Nanobody design against a FlgD Ig-like domain-containing protein

The target is a FlgD Ig-like domain-containing protein from a Gemmatimonadota bacterium, possibly a single domain of it.

Target sequence: MREDDPPKGFKLEQNYPNPFNPETRIPFTLDESLFEDGEPPAVSIRIFNILTQYVASPVALRVPGGDRLPVLQMEYPAPGRYEAYWDGRDRNGNLVASGIYLVQMTVGGKKDFIKMFVTK

Starting nanobody: QVQLQESGGGLVQAGGSLRLSCAASGSISSNDTMGWYRQAPGKQRELVAAITGSGRRIYANSVKGRFTISRDNAANTVYLQMNSLKPEDTAVYYCNVLKSRISDDNFSYWGQGTQVTVSS

Predicted starting complex, target first:
């Protein structure tokens, strides 16, 4: 099976563990095509609950100058495979309820999505 | 657009059983994830059970072994068989459809909810 559209230059991969309680890692890849114009791509990753409310952004791992900061308009230095980390907490620091959560990755106006399952 | 109609809620004594049904209509696909959430007063809406388009069944830990989710794709209907009910299961139970293909806004649809009350 192929994607319906031209390649986006990035891909959000299934989180692990999944299901999880309370924490998970969210892998993604950035292709060389995102770096062709000499500007580092800006990446945003947002997590929404089943009520379509924004709950949190995972933090970057092993990114110079961005380690453990929320992945919001975060510039990545090179193509490759990266991971973001989510501790299962909303923006107020509270653990989220069991449920299906949607992860939205955005780069250059294009989006990719996965579903995650929190089972406490 | 997806419309959901729940039925089967009611009052039952502890140890009893209930079967919830949710009929979906509109633009629904066998690839969509269907499920049940519940919300007790003062608590967050939480996952009870879900069944994915691939047939994977996911349960909250508090209901494993007592509740069974099933799906009739021809009827676009999801069921929740609830056995060995406890007072802690008292809540409004909501049916949900999570669209397999995510567009801008309308990827999650909810029913009106059906009350389940378990008396001791």
């Amino acid at each position: 099976m192929r994607e319906d559209d031209p390649p986006k230059g990035f891909k959000l991969e299934q989180n692990y563990p999944n299901p999880f309680n309370p924490e998970t890692r969210i892998p993604f890849t950035l292709d060389e095509s995102l770096f062709e114009d000499g500007e580092p791509p800006a990446v945003s990753i947002r997590i929404f609950n089943i009520l379509t409310q924004y709950v949190a952004s995972p933090v970057a791992l092993r990114v110079p100058g961005g380690d453990r900061l929320p992945v919001l308009q975060m510039e990545y230095p090179a193509p490759g495979r990266y991971e973001a980390y989510w501790d299962g907490r909303d923006r107020n620091g509270n653990l989220v309820a069991s449920g299906i959560y949607l992860v939205q990755m955005t780069v250059g106006g294009k989006k990719d999505f996965i579903k995650m399952f929190v089972t406490k | 657009q997806v419309q959901l109609q729940e039925s089967g809620g009611g009052l039952v004594q502890a140890g009893g059983s209930l079967r919830l049904s949710c009929a979906a209509s509109g633009s629904i696909s066998s690839n969509d994830t269907m499920g049940w959430y519940r919300q007790a007063p003062g608590k967050q809406r939480e996952l009870v059970a879900a069944i994915t388009g691939s047939g994977r069944r996911i349960y909250a830990n508090s209901v494993k072994g007592r509740f069974t989710i099933s799906r009739d794709n021809a009827a676009n209907t999801v069921y929740l068989q609830m056995n060995s009910l406890k007072p802690e299961d008292t809540a409004v139970y909501y049916c949900n459809v999570l669209k397999s293909r995510i567009s801008d806004d309308n990827f999650s649809y909810w029913g009106q909810g059906t009350q389940v009350t378990v008396s001791s």

The site spans target strand residues I100, L102, F113, K115 and F117, along with loop residues such as I50 and L51. Numbering is sequential along each chain, and all mutations are in the binder. Structures and outcomes alike are computed, so they are plausible guesses rather than measurements. Each mutant is built on, and compared with, the best design so far, called the reference.

The first mutant combines N96→K, I102→N and F107→L in CDR3. Originally N96 lies against target I50, I102 against target L102 and F113, and F107 against target T52 and L102. In this binder, the mutations sharply reduce predicted binding. No reliable pose emerges; polar groups may suit this greasy surface poorly, but no single mutation can be blamed.

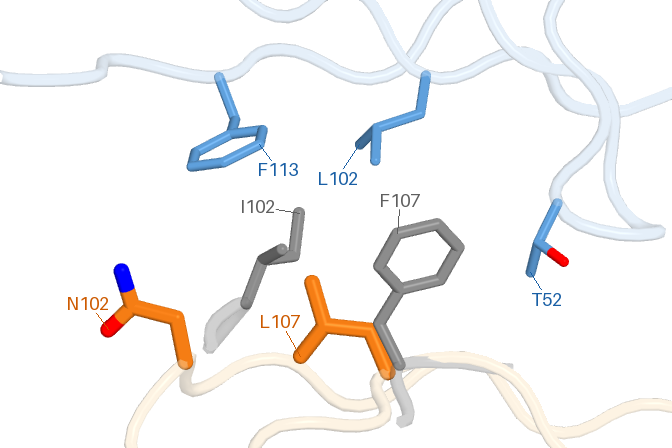
F107→L and I102→N overlaid on the earlier pose, with old side chains gray, new ones orange, and target T52, L102 and F113 blue. Here and below, any dashes link polar atoms that lie close in one sampled model; the text follows the consensus of the predictions, so the two can differ.

R56→L replaces a CDR2 arginine that hydrogen-bonds to the backbone of target N18, while D104→R changes a CDR3 residue with no steady partner. Against the reference, this mutant wins on predicted affinity and takes its place. L56 packs against target P19 and F117, and R104 grazes target D5. The pose shifts, and framework Y37 loses its bond to the target I100 backbone. Leucine's nonpolar fit against two rings is the likelier benefit.

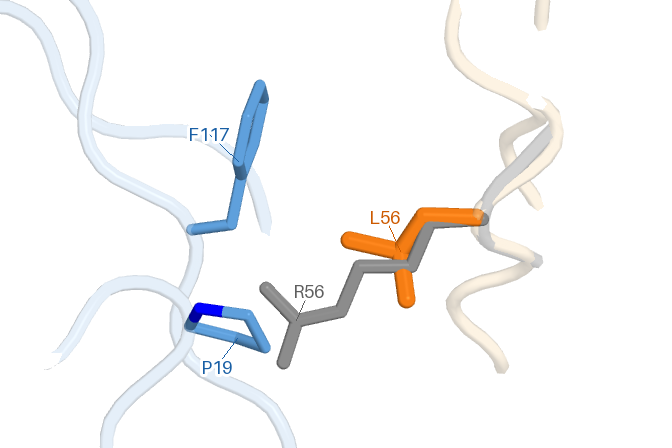
R56→L by target P19 and F117, with the old binder overlaid on the new pose.

I58→H alters a CDR2 contact with target S98 and F117, and L98→I a CDR3 contact with target I50, I100, L102 and K115. In predicted binding, the advantage goes to the reference. H58 keeps only target F117, and I98 loses target L102. The shifted pose also takes binder T52 and L56 off target F117, which may explain the loss.

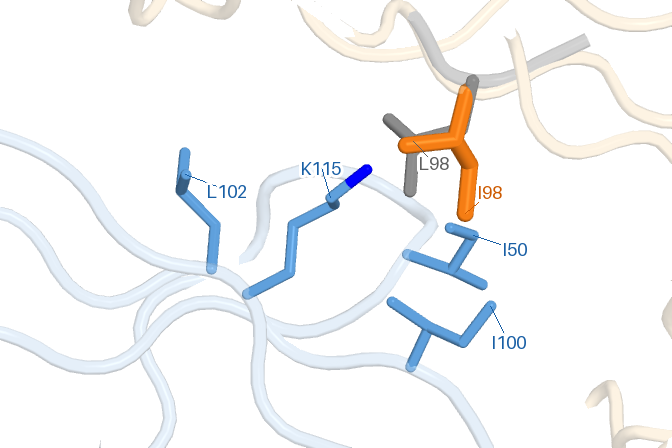
L98→I among target I50, I100, L102 and K115.

The next mutant carries L56→M, K99→D and F107→M. L56 covers target P19 and F117, K99 in CDR3 brushes target K115, and F107 meets target L102. Modelled binding worsens. In a shifted pose, M56 loses target P19, D99 has no steady partner, and M107 retains target L102. Thinner packing may outweigh a new hydrogen bond from binder T33 to target K115.

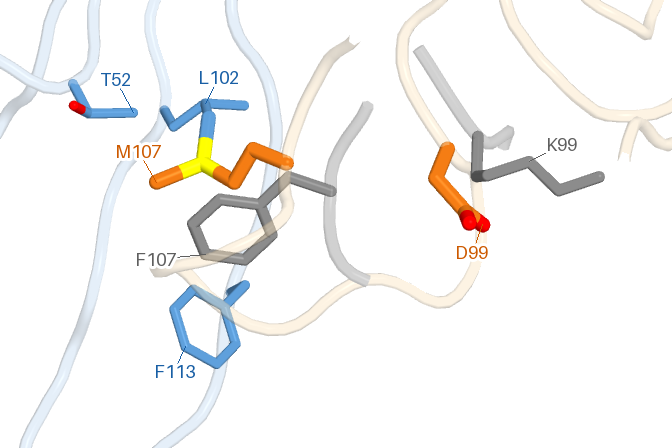
F107→M and K99→D with target T52, L102 and F113.

I58→S and I102→L replace two isoleucines, one on target S98 and F117, the other on target F113 and K115. In this binder, the pair greatly reduces expected binding. The new leucine reaches target L102, F113 and I114, but the pose moves, and neither S58 nor binder L56 holds target F117. Serine is probably too small and polar to cover that ring.

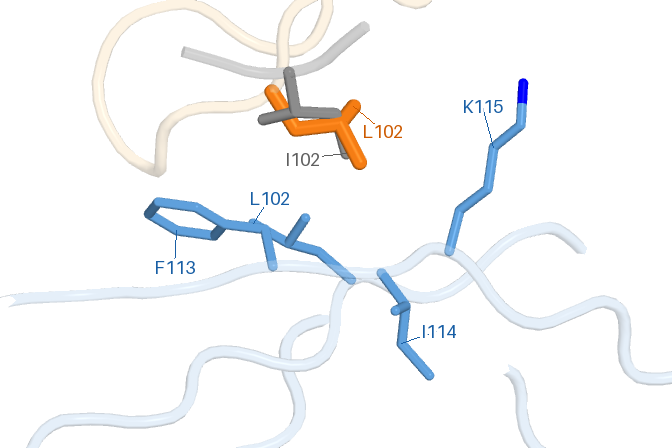
I102→L beside target L102, F113, I114 and K115.

S103→T and S108→P change two CDR3 serines that lack steady target contacts. The mutant wins on predicted affinity and becomes the reference. T103 skims target F113 and P108 rests on target I50, while binder L98 leaves target I50 and I100. Proline adds nonpolar surface and may stiffen the loop, though its effect is not isolated.

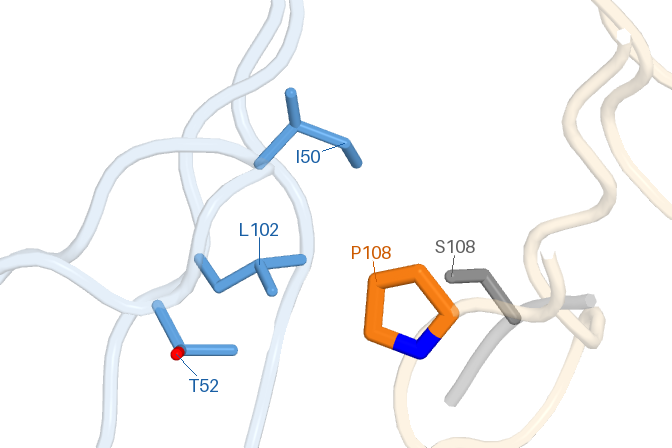
S108→P near target I50, T52 and L102.

L56→R and I102→F change the residues facing target P19 and F117, and target F113 and K115, respectively. The reference has a large advantage in computed binding. R56 only brushes target N18 and P19, while F102 meets target L102 and F113. Losing the leucine's packing is a plausible cost.

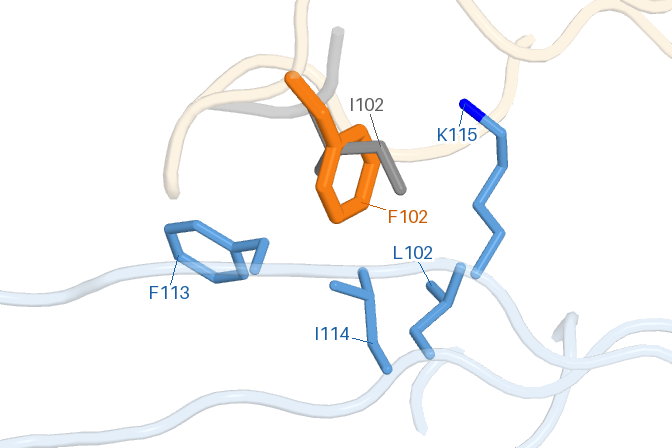
I102→F beside target L102, F113, I114 and K115.

Another mutant makes the same L56→R and I102→F replacements and adds R57→A, at a CDR2 position with no steady partner. Predicted binding worsens greatly. R56 reaches target P19 but misses target F117, A57 stays free, and F102 meets target L102, F113 and I114. Removing the neighbouring positive charge apparently does not make up for the missing leucine.

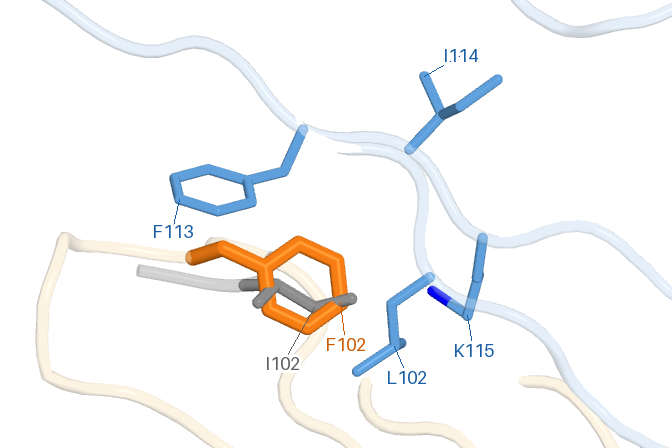
I102→F with target L102, F113, I114 and K115.

I102→F, at the contact with target F113 and K115, is next paired with S54→G, at a CDR2 position without steady contacts. In this binder, the pair reduces predicted binding. G54 stays free, and residue 102 trades target K115 for target L102. Either that trade or a looser CDR2 could be responsible.

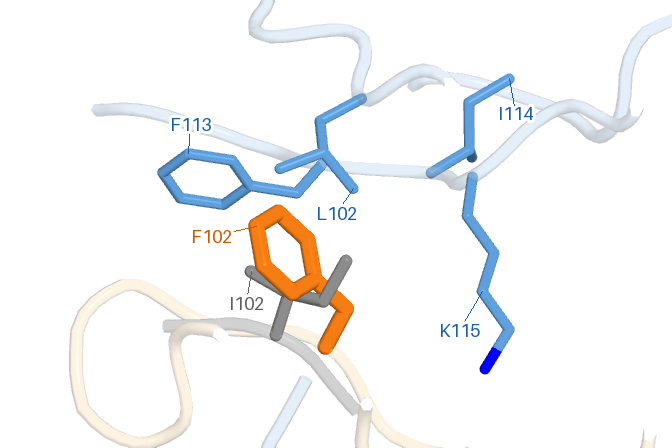
I102→F near target L102, F113, I114 and K115.

S100→N and I102→H both lie in CDR3, where the S100 backbone hydrogen-bonds to target K115 and I102 touches target F113 and K115. Against the reference, the mutant loses on modelled affinity. N100 barely reaches target K115, while H102 keeps target F113 and hydrogen-bonds to target D112. The new bond seems not to repay the weaker hold on the lysine.

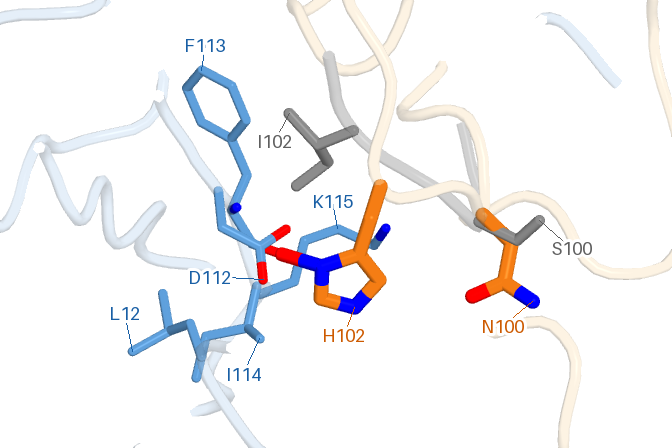
I102→H and S100→N near target D112, F113 and K115, with the old binder overlaid on the new pose.

I58→T, L98→Y and S100→D come together. I58 sits on target F117, L98 on target L102 and K115, and the S100 backbone bonds to that lysine. Predicted binding favors the reference by a wide margin. The mutant cannot be placed with confidence, so contacts offer no explanation.

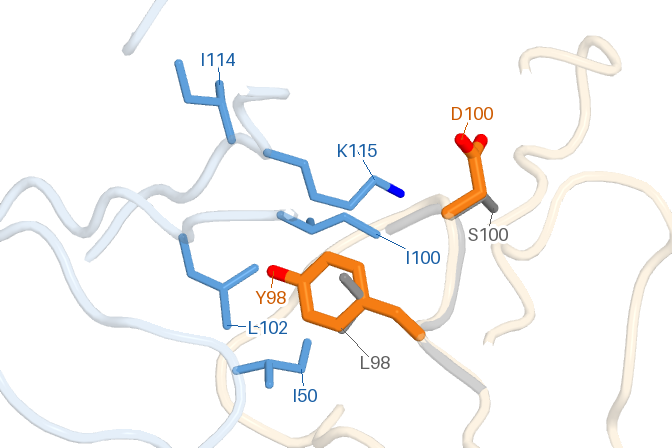
L98→Y and S100→D overlaid on the earlier pose, near target I100, L102 and K115.

I58→V, F107→M and P108→F replace residues touching target F117, T52 and I50, respectively. Expected binding worsens steeply, and no dependable pose results. All three stay nonpolar, which suggests that shape or loop geometry matters too.

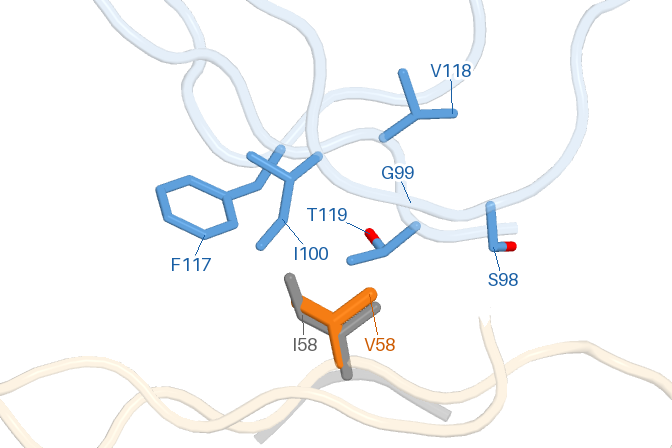
I58→V near target S98, G99 and F117.

L98→Y and S100→N alter the leucine on target L102 and K115 and the serine bonded to target K115. In this binder, they strongly reduce predicted binding, and the pose is again uncertain. Both Y98 mutants fare this way, hinting that tyrosine is too bulky, although both also change position 100.

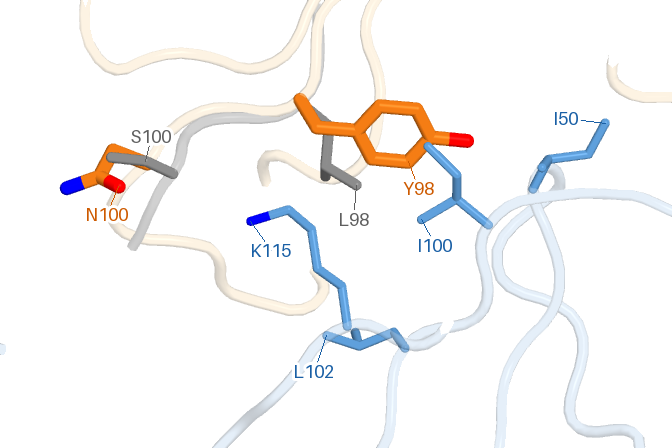
L98→Y and S100→N with target I50, I100, L102 and K115.

N31→I, L98→V and I102→F span CDR1 and CDR3. N31 has no steady partner, L98 touches target L102 and K115, and I102 touches target F113 and K115. The mutant wins on predicted affinity and becomes the reference. I31 stays free, V98 keeps target K115, and F102 spreads across target L102, F113, I114 and K115. Binder D32 gains a salt bridge to target K115, binder T33 meets target F117, and binder Y37 bonds to the target I100 backbone, while binder Q44 loses its contacts. Since the earlier F102 mutants all lose, the smaller valine may let the ring settle, though a contribution from I31 cannot be excluded.

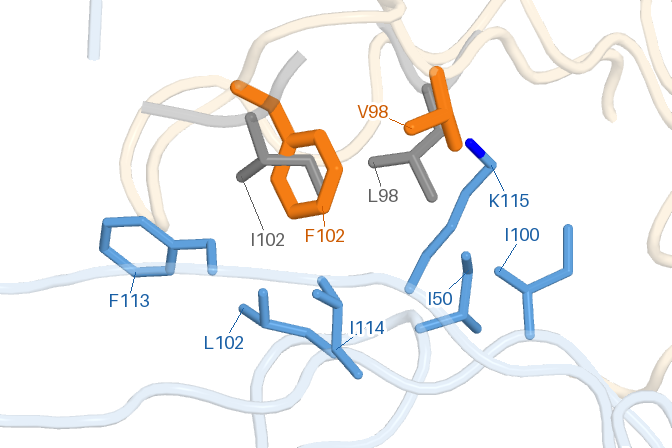
I102→F and L98→V with target L102, F113, I114 and K115.

R101→Y, R104→M and P108→Y all fall in CDR3. R101 grazes target R2, R104 now lies along target F48 and L102, and P108 rests on target I50. In computed binding, the advantage goes heavily to the reference, and the mutant has no trustworthy pose. As with F108, an aromatic ring replacing proline may disturb the loop, but the lost arginines could also matter.

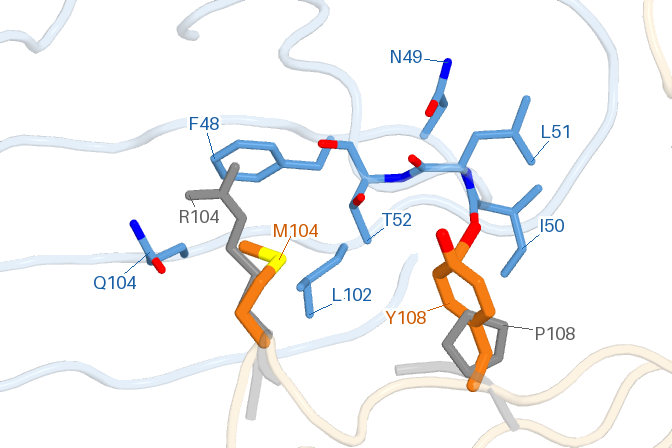
R104→M and P108→Y near target F48, I50 and L102.

S54→G and L56→R change a CDR2 serine with no steady partner and the leucine on target P19 and F117. Predicted binding worsens sharply. G54 gains no contact, and R56 merely skims target N18 and P19. Every return to arginine accompanies a large loss, pointing to the value of the leucine's packing.

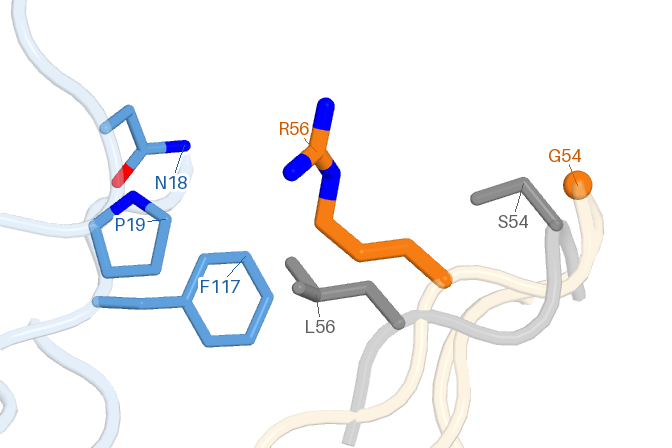
L56→R and S54→G near target N18, P19 and F117.

The best design carries N31→I, R56→L, L98→V, I102→F, S103→T, D104→R and S108→P. Its interface is confidently modelled, and it is predicted to bind far better than the starting nanobody.

Final sequence: QVQLQESGGGLVQAGGSLRLSCAASGSISSIDTMGWYRQAPGKQRELVAAITGSGLRIYANSVKGRFTISRDNAANTVYLQMNSLKPEDTAVYYCNVVKSRFTRDNFPYWGQGTQVTVSS

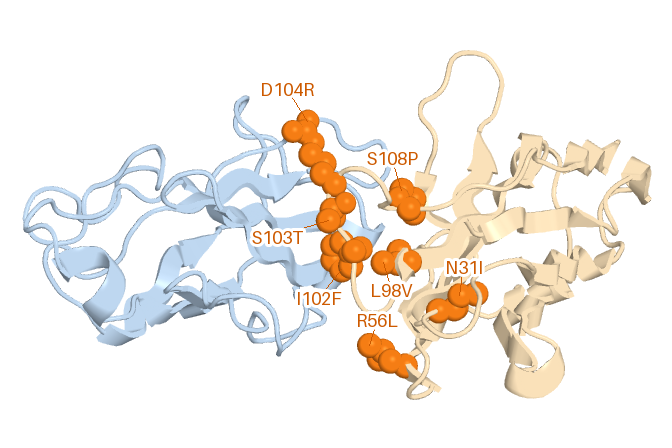
The final complex, with the target pale blue, the binder pale orange, and side chains that differ from the start as orange spheres.

The predictions favor a binder that covers three largely nonpolar patches. Target P19 and F117 suit leucine at binder 56, with isoleucine at 58 also covering the phenyl ring. Target L102 and F113 through K115 accept phenylalanine at binder 102, though it wins only alongside V98 and I31. Target I50 is covered by proline at binder 108 and the binder's aromatic Y37, F107 and W110. Polar support comes from binder D32 pairing with target K115, and from binder Y37 and N61 bonding to the target backbone.

The predictions disfavor arginine at binder 56, polar residues at 58 or 102, tyrosine at 98, leucine or methionine at 107, and aromatic rings at 108. Because every mutant changes several residues, these preferences are inferred from combinations.